Variants of a minibinder against an MmcQ/YjbR family DNA-binding protein

The target was an MmcQ/YjbR family DNA-binding protein from Eubacteriales.

Target sequence: MTSKALIEYCLKKAGAYLDYPFGPQLAAVRVGKTKEKKGRIFAQFFVLNGTDVVTFNCDVLSVQFFRGKYPDAVQRAWHVPDAQQNYAFTVAVSSLKDEILFDMADCAYNAAVNKLPKYIRNVLDVCKEGR

Starting binder sequence: GFINFSGIEYEFFPQRKGKILTIAVEADLPEGKRIRIVVKLEDGILEIMAYLKKASNGVVLRKMKVLLQIDDSGKSVEEVVRIALKEIEKQLLN

Predicted starting complex, target first:
Amino acid sequence: MTSKALIEYCLKKAGAYLDYPFGPQLAAVRVGKTKEKKGRIFAQFFVLNGTDVVTFNCDVLSVQFFRGKYPDAVQRAWHVPDAQQNYAFTVAVSSLKDEILFDMADCAYNAAVNKLPKYIRNVLDVCKEGR
Amino acid sequence: GFINFSGIEYEFFPQRKGKILTIAVEADLPEGKRIRIVVKLEDGILEIMAYLKKASNGVVLRKMKVLLQIDDSGKSVEEVVRIALKEIEKQLLN
């Protein structure tokens, strides 16, 4: 699939929105924005050596699971410190079937939501009910 | 690889890096559930992490973590997976 299509999938999630912390070259998808703070990033889309890639921020089990199941496709997380590699990974958007990329995005989104304060999570649950 | 355990077909994906064996394990369960397991074996220490998930939306229903010391001499990957599945089954029955 394309980065555009995968970004659109991520943006359909409740409370997800697009941010460009370093300009147009890196599209970050965040969740859980408040008046006081930006939401948590769960996906970062950029070009690495001419290839469209995405870095997902995830929980430890999901990162280890995807590295184990797709060892040829799942890379170390680019632009992520070594100490944080257990919480992120990078894949080329074209390297896996669409449903696999959607699964990865779901895991990343759920991990980000689970780290939000309860009052923010409650607002997101109301938004999900309206869908 | 595949293992049948307690009437469920589990798929597993072993990977060795140095002296560490890591195995991703996954199965669909009854009642719209899915289980994902990561098993890590290093120097006789078996770490089992698992999420029981709702298959429809991936929401984690239960987290499980078990640490065991085992004799890893001569054990196959399949034997290690069966040990891990036995422990997870105990957790699920609680």
């Amino acid at each position: 699939m394309t980065s555009k299509a995968l970004i659109e999938y991520c943006l359909k999630k409740a409370g997800a929105y697009l941010d460009y912390p370093f300009g147009p070259q890196l599209a970050a998808v965040r969740v859980g924005k408040t008046k006081e703070k930006k939401g948590r990033i769960f996906a970062q889309f950029f070009v690495l050596n001419g290839t469209d890639v995405v870095t997902f921020n995830c929980d430890v089990l999901s990162v280890q699971f995807f590295r184990g199941k797709y060892p040829d496709a799942v890379q170390r997380a680019w632009h992520v410190p070594d100490a944080q590699q257990n919480y992120a990974f990078t894949v080329a958007v074209s390297s896996l079937k669409d449903e696999i990329l959607f699964d990865m995005a779901d895991c990343a989104y759920n991990a980000a939501v689970n780290k939000l304060p309860k009052y923010i999570r409650n607002v997101l649950d109301v938004c999900k009910e309206g869908r | 690889g595949f293992i049948n355990f307690s009437g469920i077909e589990y798929e597993f994906f072993p990977q060795r890096k140095g002296k560490i064996l890591t195995i991703a394990v996954e199965a669909d369960l009854p009642e719209g559930k899915r289980i994902r397991i990561v098993v890590k074996l290093e120097d006789g220490i078996l770490e089992i992490m698992a999420y029981l998930k709702k298959a429809s939306n991936g929401v984690v229903l239960r987290k499980m973590k078990v640490l065991l010391q085992i004799d890893d001499s001569g054990k196959s990957v399949e034997e290690v997976v069966r040990i891990a599945l036995k422990e997870i089954e105990k957790q699920l029955l609680n």

All structures and effects on binding were computed predictions rather than measurements.

1. G58L was predicted to strengthen binding. Gly58, on binder strand 6, had only grazed target Asn110. Leu58 rested against target Asp103 and made a backbone hydrogen bond to Asn110. The binder also shifted on the target, so the gain may have reflected the new placement as well as the side chain. This mutant became the template, the design on which further mutations were made.

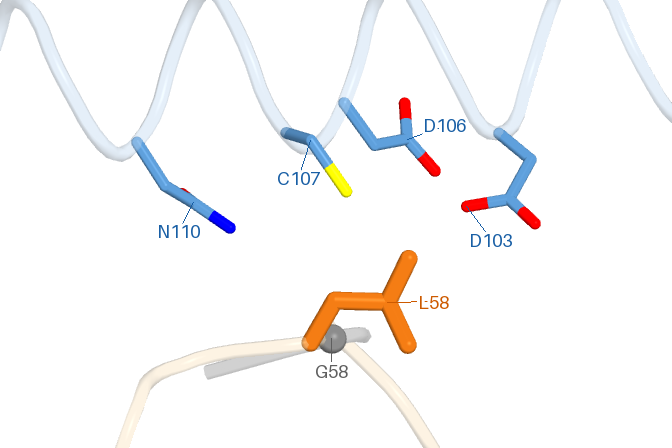
G58L beside target Asp103 and Asn110, with the old side chain in gray, the new one in orange and target residues in blue. Dashes in these pictures mark polar contacts in a single prediction; the description keeps to bonds found in a majority of the models.

2. R36L was strongly disfavored by the calculation. Arg36, on binder strand 4, had lain against target Phe65 and Phe66 and formed a salt bridge with Asp103. Leucine kept only Phe65, and a new contact between binder Val38 and target Leu61 evidently did not compensate.

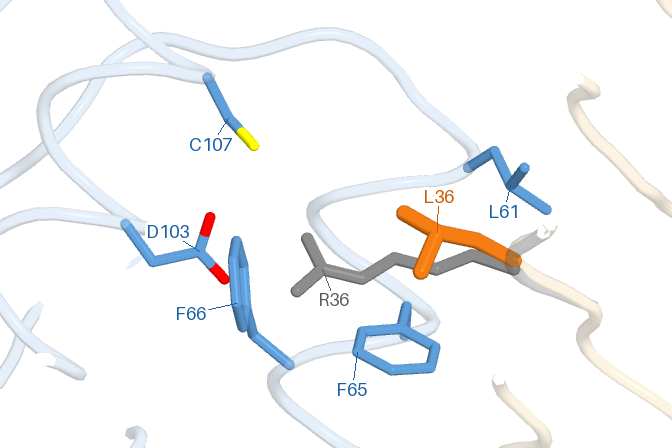
R36L with target Leu61, Phe65, Phe66 and Asp103.

3. R36V scored about level with the template, which was retained. Like leucine, valine kept target Phe65 and gave up Phe66 and the salt bridge, while binder Glu26 gained packing against target Lys69. The bridge was therefore not indispensable, and the contacts did not clearly explain why valine fared so much better than leucine.

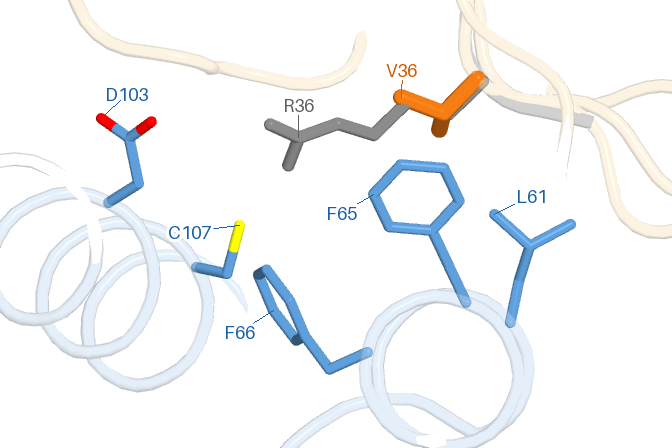
R36V with target Phe65, Phe66 and Asp103.

4. The predicted effect of A50F was strongly negative. Both residues at this strand 5 position only brushed target Leu61, but binder Asn57 lost its backbone hydrogen bond to target Asn110. The bulky ring may have disturbed the binder's own packing and displaced the loop carrying Asn57.

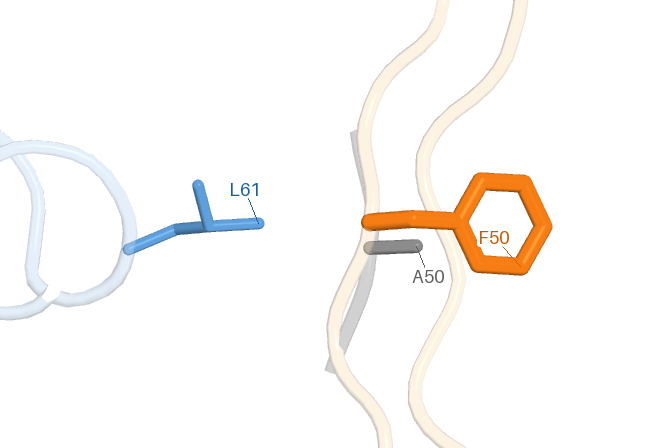
A50F near target Leu61.

5. Q15R left predicted binding essentially unchanged and was not kept. Glutamine and arginine both leaned on target Pro71 from binder strand 2, and the added charge found no partner.

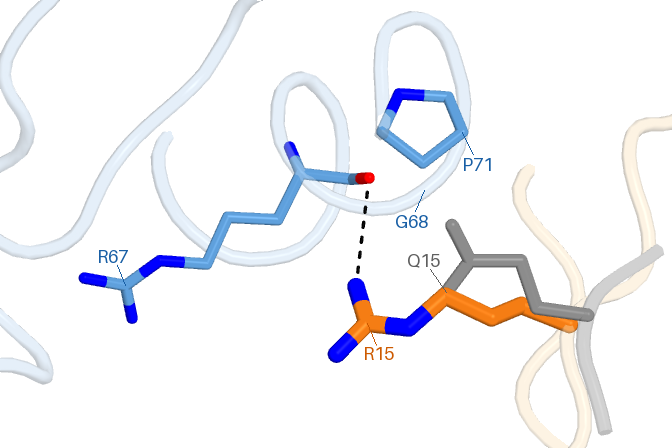
Q15R with target Arg67, Gly68 and Pro71.

6. V38Y was inferior by the score. Val38, on binder strand 4, had touched target Gln64 and Phe65, whereas tyrosine retained only Gln64. Binder Gln15 gained a hydrogen bond to the backbone of target Gly68, without offsetting the loss. The space beside Phe65 probably suited a compact side chain better.

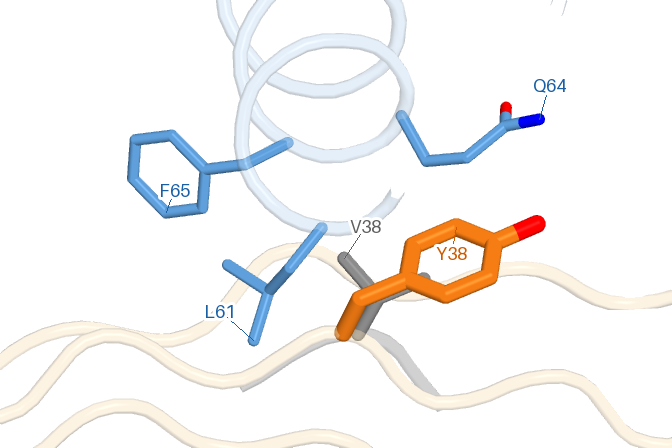
V38Y with target Leu61, Gln64 and Phe65.

7. L58Y was neutral in the calculation, and leucine stayed. Tyrosine lay against target Asp106 instead of Asp103, and binder residues 57 and 58 both lost their backbone hydrogen bonds to target Asn110. The ring's new packing may have balanced those losses.

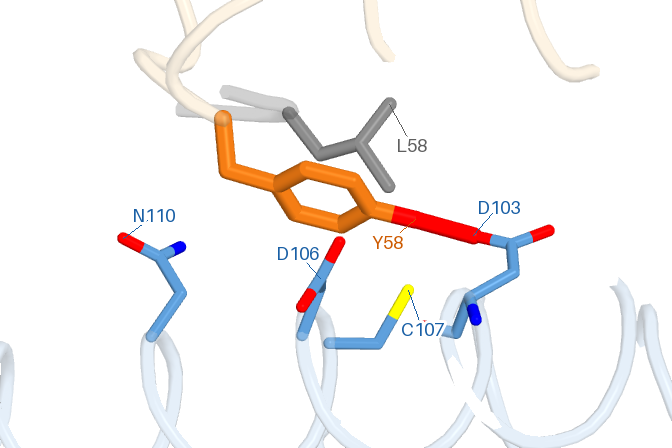
L58Y with target Asp103, Asp106 and Asn110.

8. R36E was predicted to weaken binding. Glutamate kept target Phe65 but lost Phe66 and the salt bridge to Asp103, which it would be expected to repel. Binder Arg34 also came near the like-charged target Lys69. Added packing of binder Glu26 on Lys69, and of binder Val38 on target Leu61, did not make up the difference.

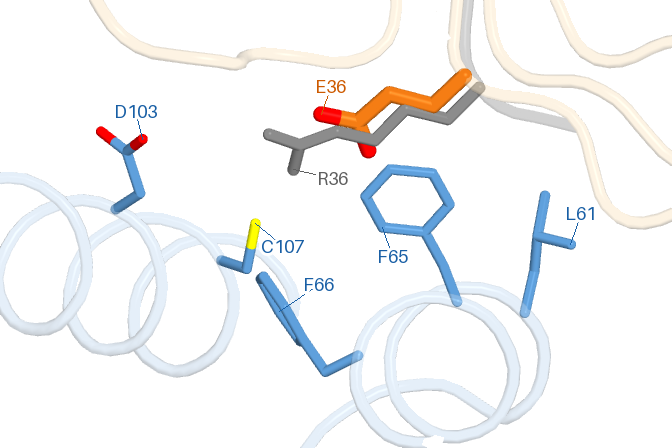
R36E with target Leu61, Phe65, Phe66 and Asp103.

9. E26K was far inferior by the score. Glu26, on binder strand 3, had rested on target Phe65 and formed a salt bridge with Lys69. The mutant could not be placed reliably on the target, so its contacts were unknown. Turning an attractive charge pair into a repulsive one was a plausible cause.

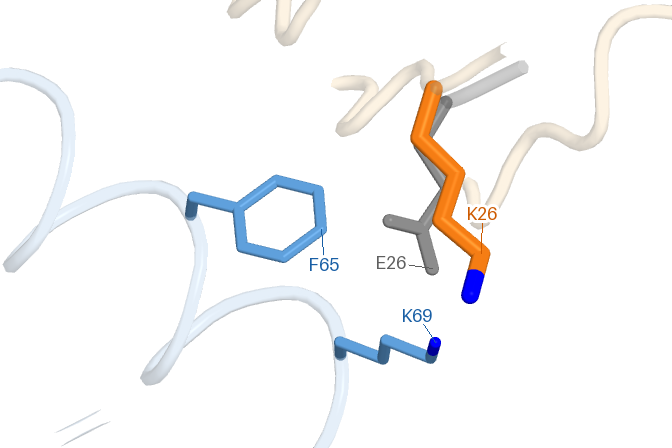
E26K with target Phe65 and Lys69.

10. The calculation strongly disfavored E26W. Tryptophan still met target Phe65 but could not form the salt bridge with Lys69, and the backbone hydrogen bond from binder Asn57 to target Asn110 disappeared. Aromatic surface seemed a poor substitute for the charge.

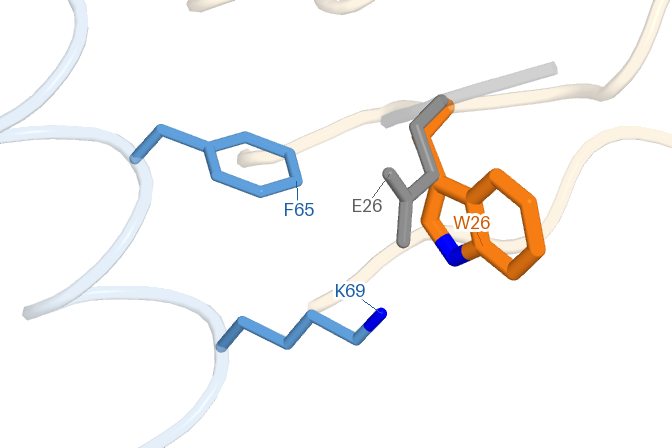
E26W with target Phe65 and Lys69.

11. G18N had no appreciable predicted effect and was not carried forward. Neither residue at this binder loop position made a lasting contact with the target, which probably explained the tolerance.

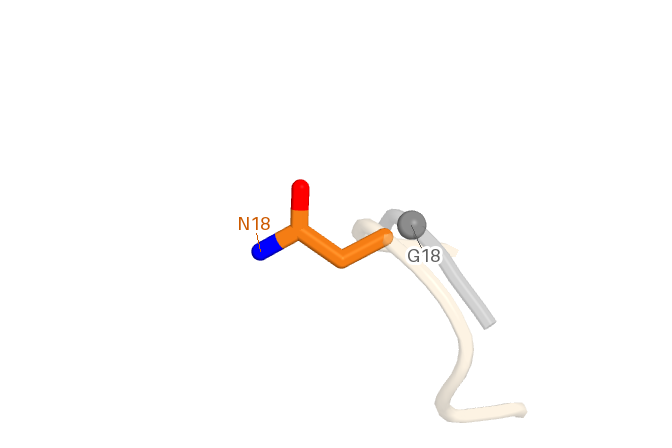
G18N, with no target residue close enough to be drawn.

12. Q15H scored about the same as the template, so glutamine remained. Histidine preserved the contact with target Pro71, as arginine had. Binder Leu58 lost its backbone hydrogen bond to target Asn110 at no evident cost.

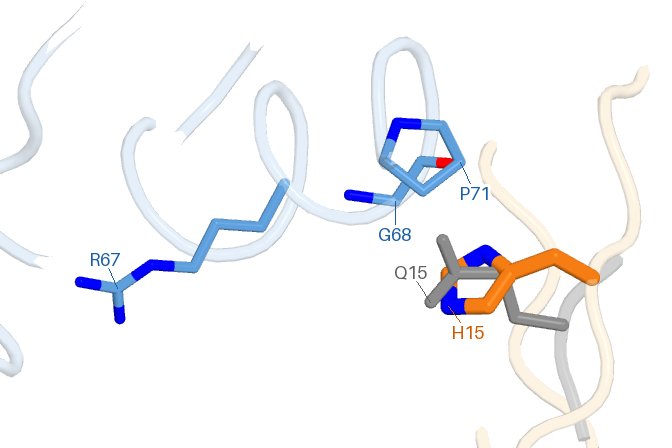
Q15H with target Arg67, Gly68 and Pro71.

13. E26L was predicted to weaken binding greatly. Leucine touched both target Phe65 and Lys69, but without a salt bridge. Binder Val38 gained contact with target Leu61, while binder Asn57 lost its backbone hydrogen bond to target Asn110. Nonpolar contact with the lysine apparently could not replace pairing with its charge.

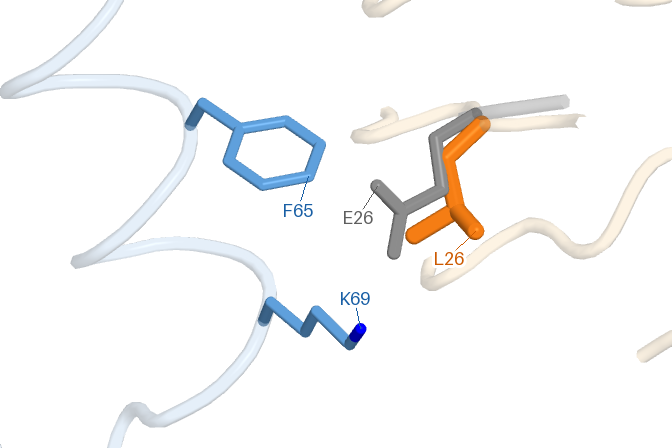
E26L with target Phe65 and Lys69.

14. A24L had a large negative predicted effect. Ala24, on binder strand 3, had sat against target Phe65, Gly68 and Lys69. Leucine touched the same residues, and binder Lys40 gained a hydrogen bond to target Gln64, so the contacts alone did not explain the drop. A helical glycine allows a partner to approach closely, and leucine may have been too large for that fit.

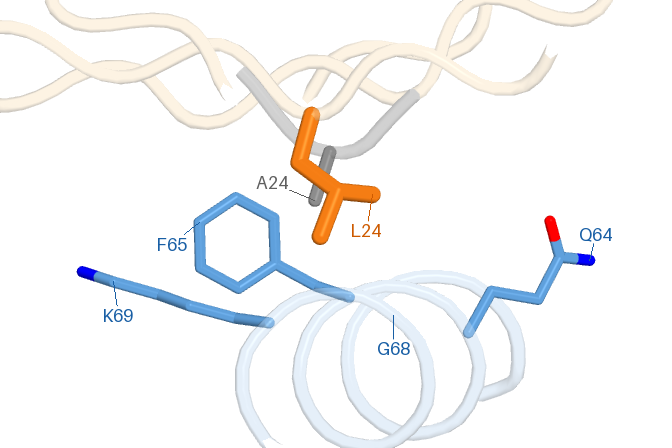
A24L with target Gln64, Phe65, Gly68 and Lys69.

15. L58S was favored by the calculation and became the new template. Serine kept the backbone hydrogen bond to target Asn110 and replaced leucine's packing against target Asp103 with a hydrogen bond. A small hydroxyl group probably suited this acidic patch better than a hydrocarbon side chain did.

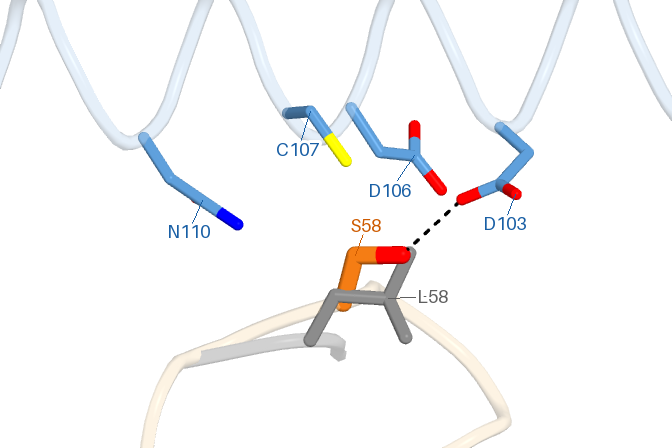
L58S with target Asp103, Asp106 and Asn110.

16. By the score, E26V was far inferior to the Ser58 template. Valine held on to target Phe65 but lost the salt bridge to Lys69. Together with the lysine, tryptophan and leucine mutants, this suggested that binder position 26 needed its negative charge.

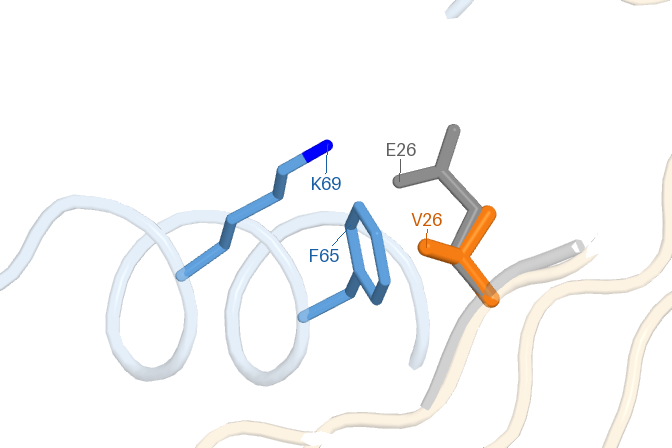
E26V with target Phe65 and Lys69.

17. R34K made little difference to predicted binding and was set aside. Arg34, on binder strand 4, had only skirted target Asp103, and lysine made no consistent contact. The exchange conserved the charge at what appeared to be a peripheral position.

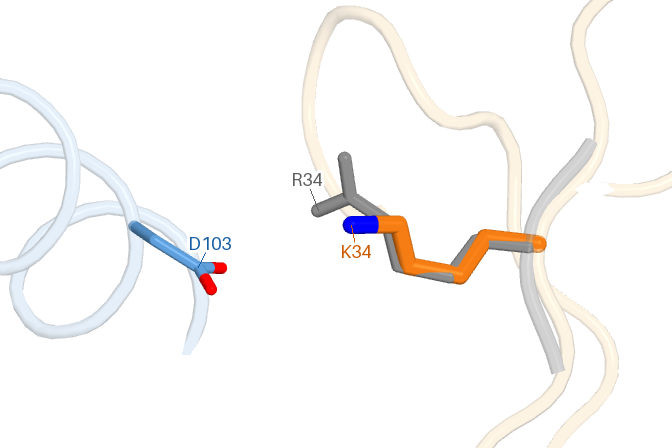
R34K near target Asp103.

18. R36K was predicted to weaken binding sharply. Lysine kept target Phe65 and the salt bridge to Asp103 but lost Phe66. Binder Gln15 lost a hydrogen bond to the backbone of target Arg67, although binder Ala24 and Glu26 gained packing against target Lys69. Positive charge alone was evidently insufficient, yet losing Phe66 could not be the whole explanation, since valine had lost it without penalty.

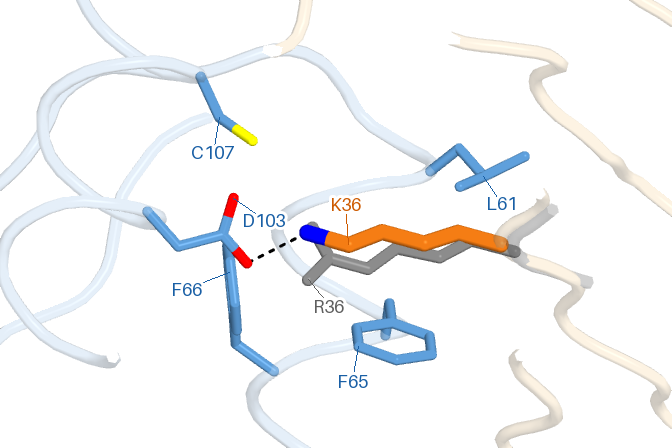
R36K with target Phe65, Phe66 and Asp103.

19. I37A was superior by the score and was kept. Both residues at this strand 4 position made only marginal contact with target Phe65. The neighboring binder Arg36 gained packing against target Leu61, while binder Glu26 came near the like-charged target Asp103. The benefit was probably indirect, with the smaller side chain letting the strand settle differently against the target.

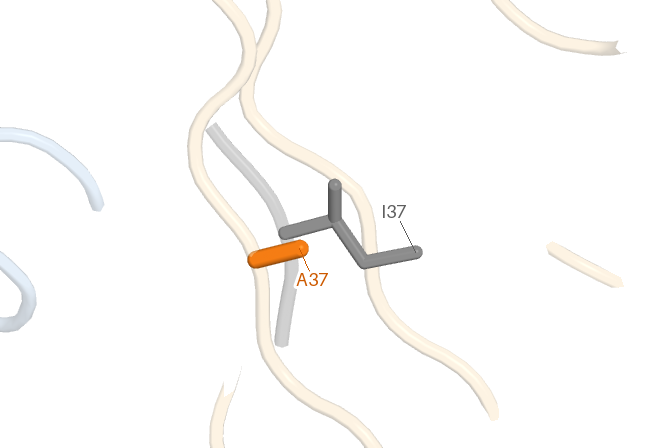
I37A, with no target residue close enough to be drawn.

The best design overall was G58S+I37A relative to the start, with Ser58 reached by way of leucine. It was far superior to the starting binder by the score, and its interface was predicted with confidence.

Final binder sequence: GFINFSGIEYEFFPQRKGKILTIAVEADLPEGKRIRAVVKLEDGILEIMAYLKKASNSVVLRKMKVLLQIDDSGKSVEEVVRIALKEIEKQLLN

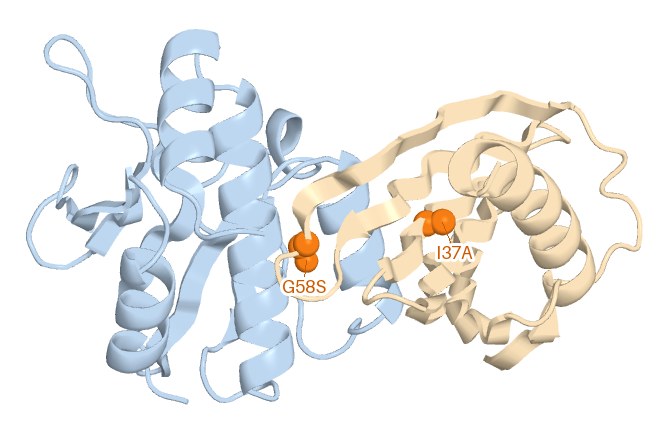
The final complex, with the target in pale blue, the binder in pale orange and the side chains that differ from the start as orange spheres.

The predictions favored a binder whose strands covered target Leu61, Phe65 and Phe66, with salt bridges alongside. Binder position 26 called for glutamate to pair with target Lys69, and every replacement tested was strongly disfavored. Arginine suited binder position 36, where it reached all three hydrophobic residues and target Asp103. Valine was tolerated there, but leucine, lysine and glutamate were not. Compact side chains were preferred at binder Ala24, over target Gly68, and at binder Val38, beside target Gln64 and Phe65.

At the polar edge, the calculation favored serine at binder position 58, hydrogen bonded to target Asp103 and resting on Asp106, with backbone hydrogen bonds from binder Asn57 and Ser58 to target Asn110. Binder Phe13 met target Lys69, binder Met49 and Tyr51 covered target Leu61, and Tyr51 hydrogen bonded to target Asp59, but these positions were never varied. Binder positions 15, 18 and 34 accepted the mutations tested without gain. The predictions argued against added bulk at binder positions 24, 38 and 50, and preferred alanine to isoleucine at 37, so side-chain size appeared to matter even where the binder hardly reached the target.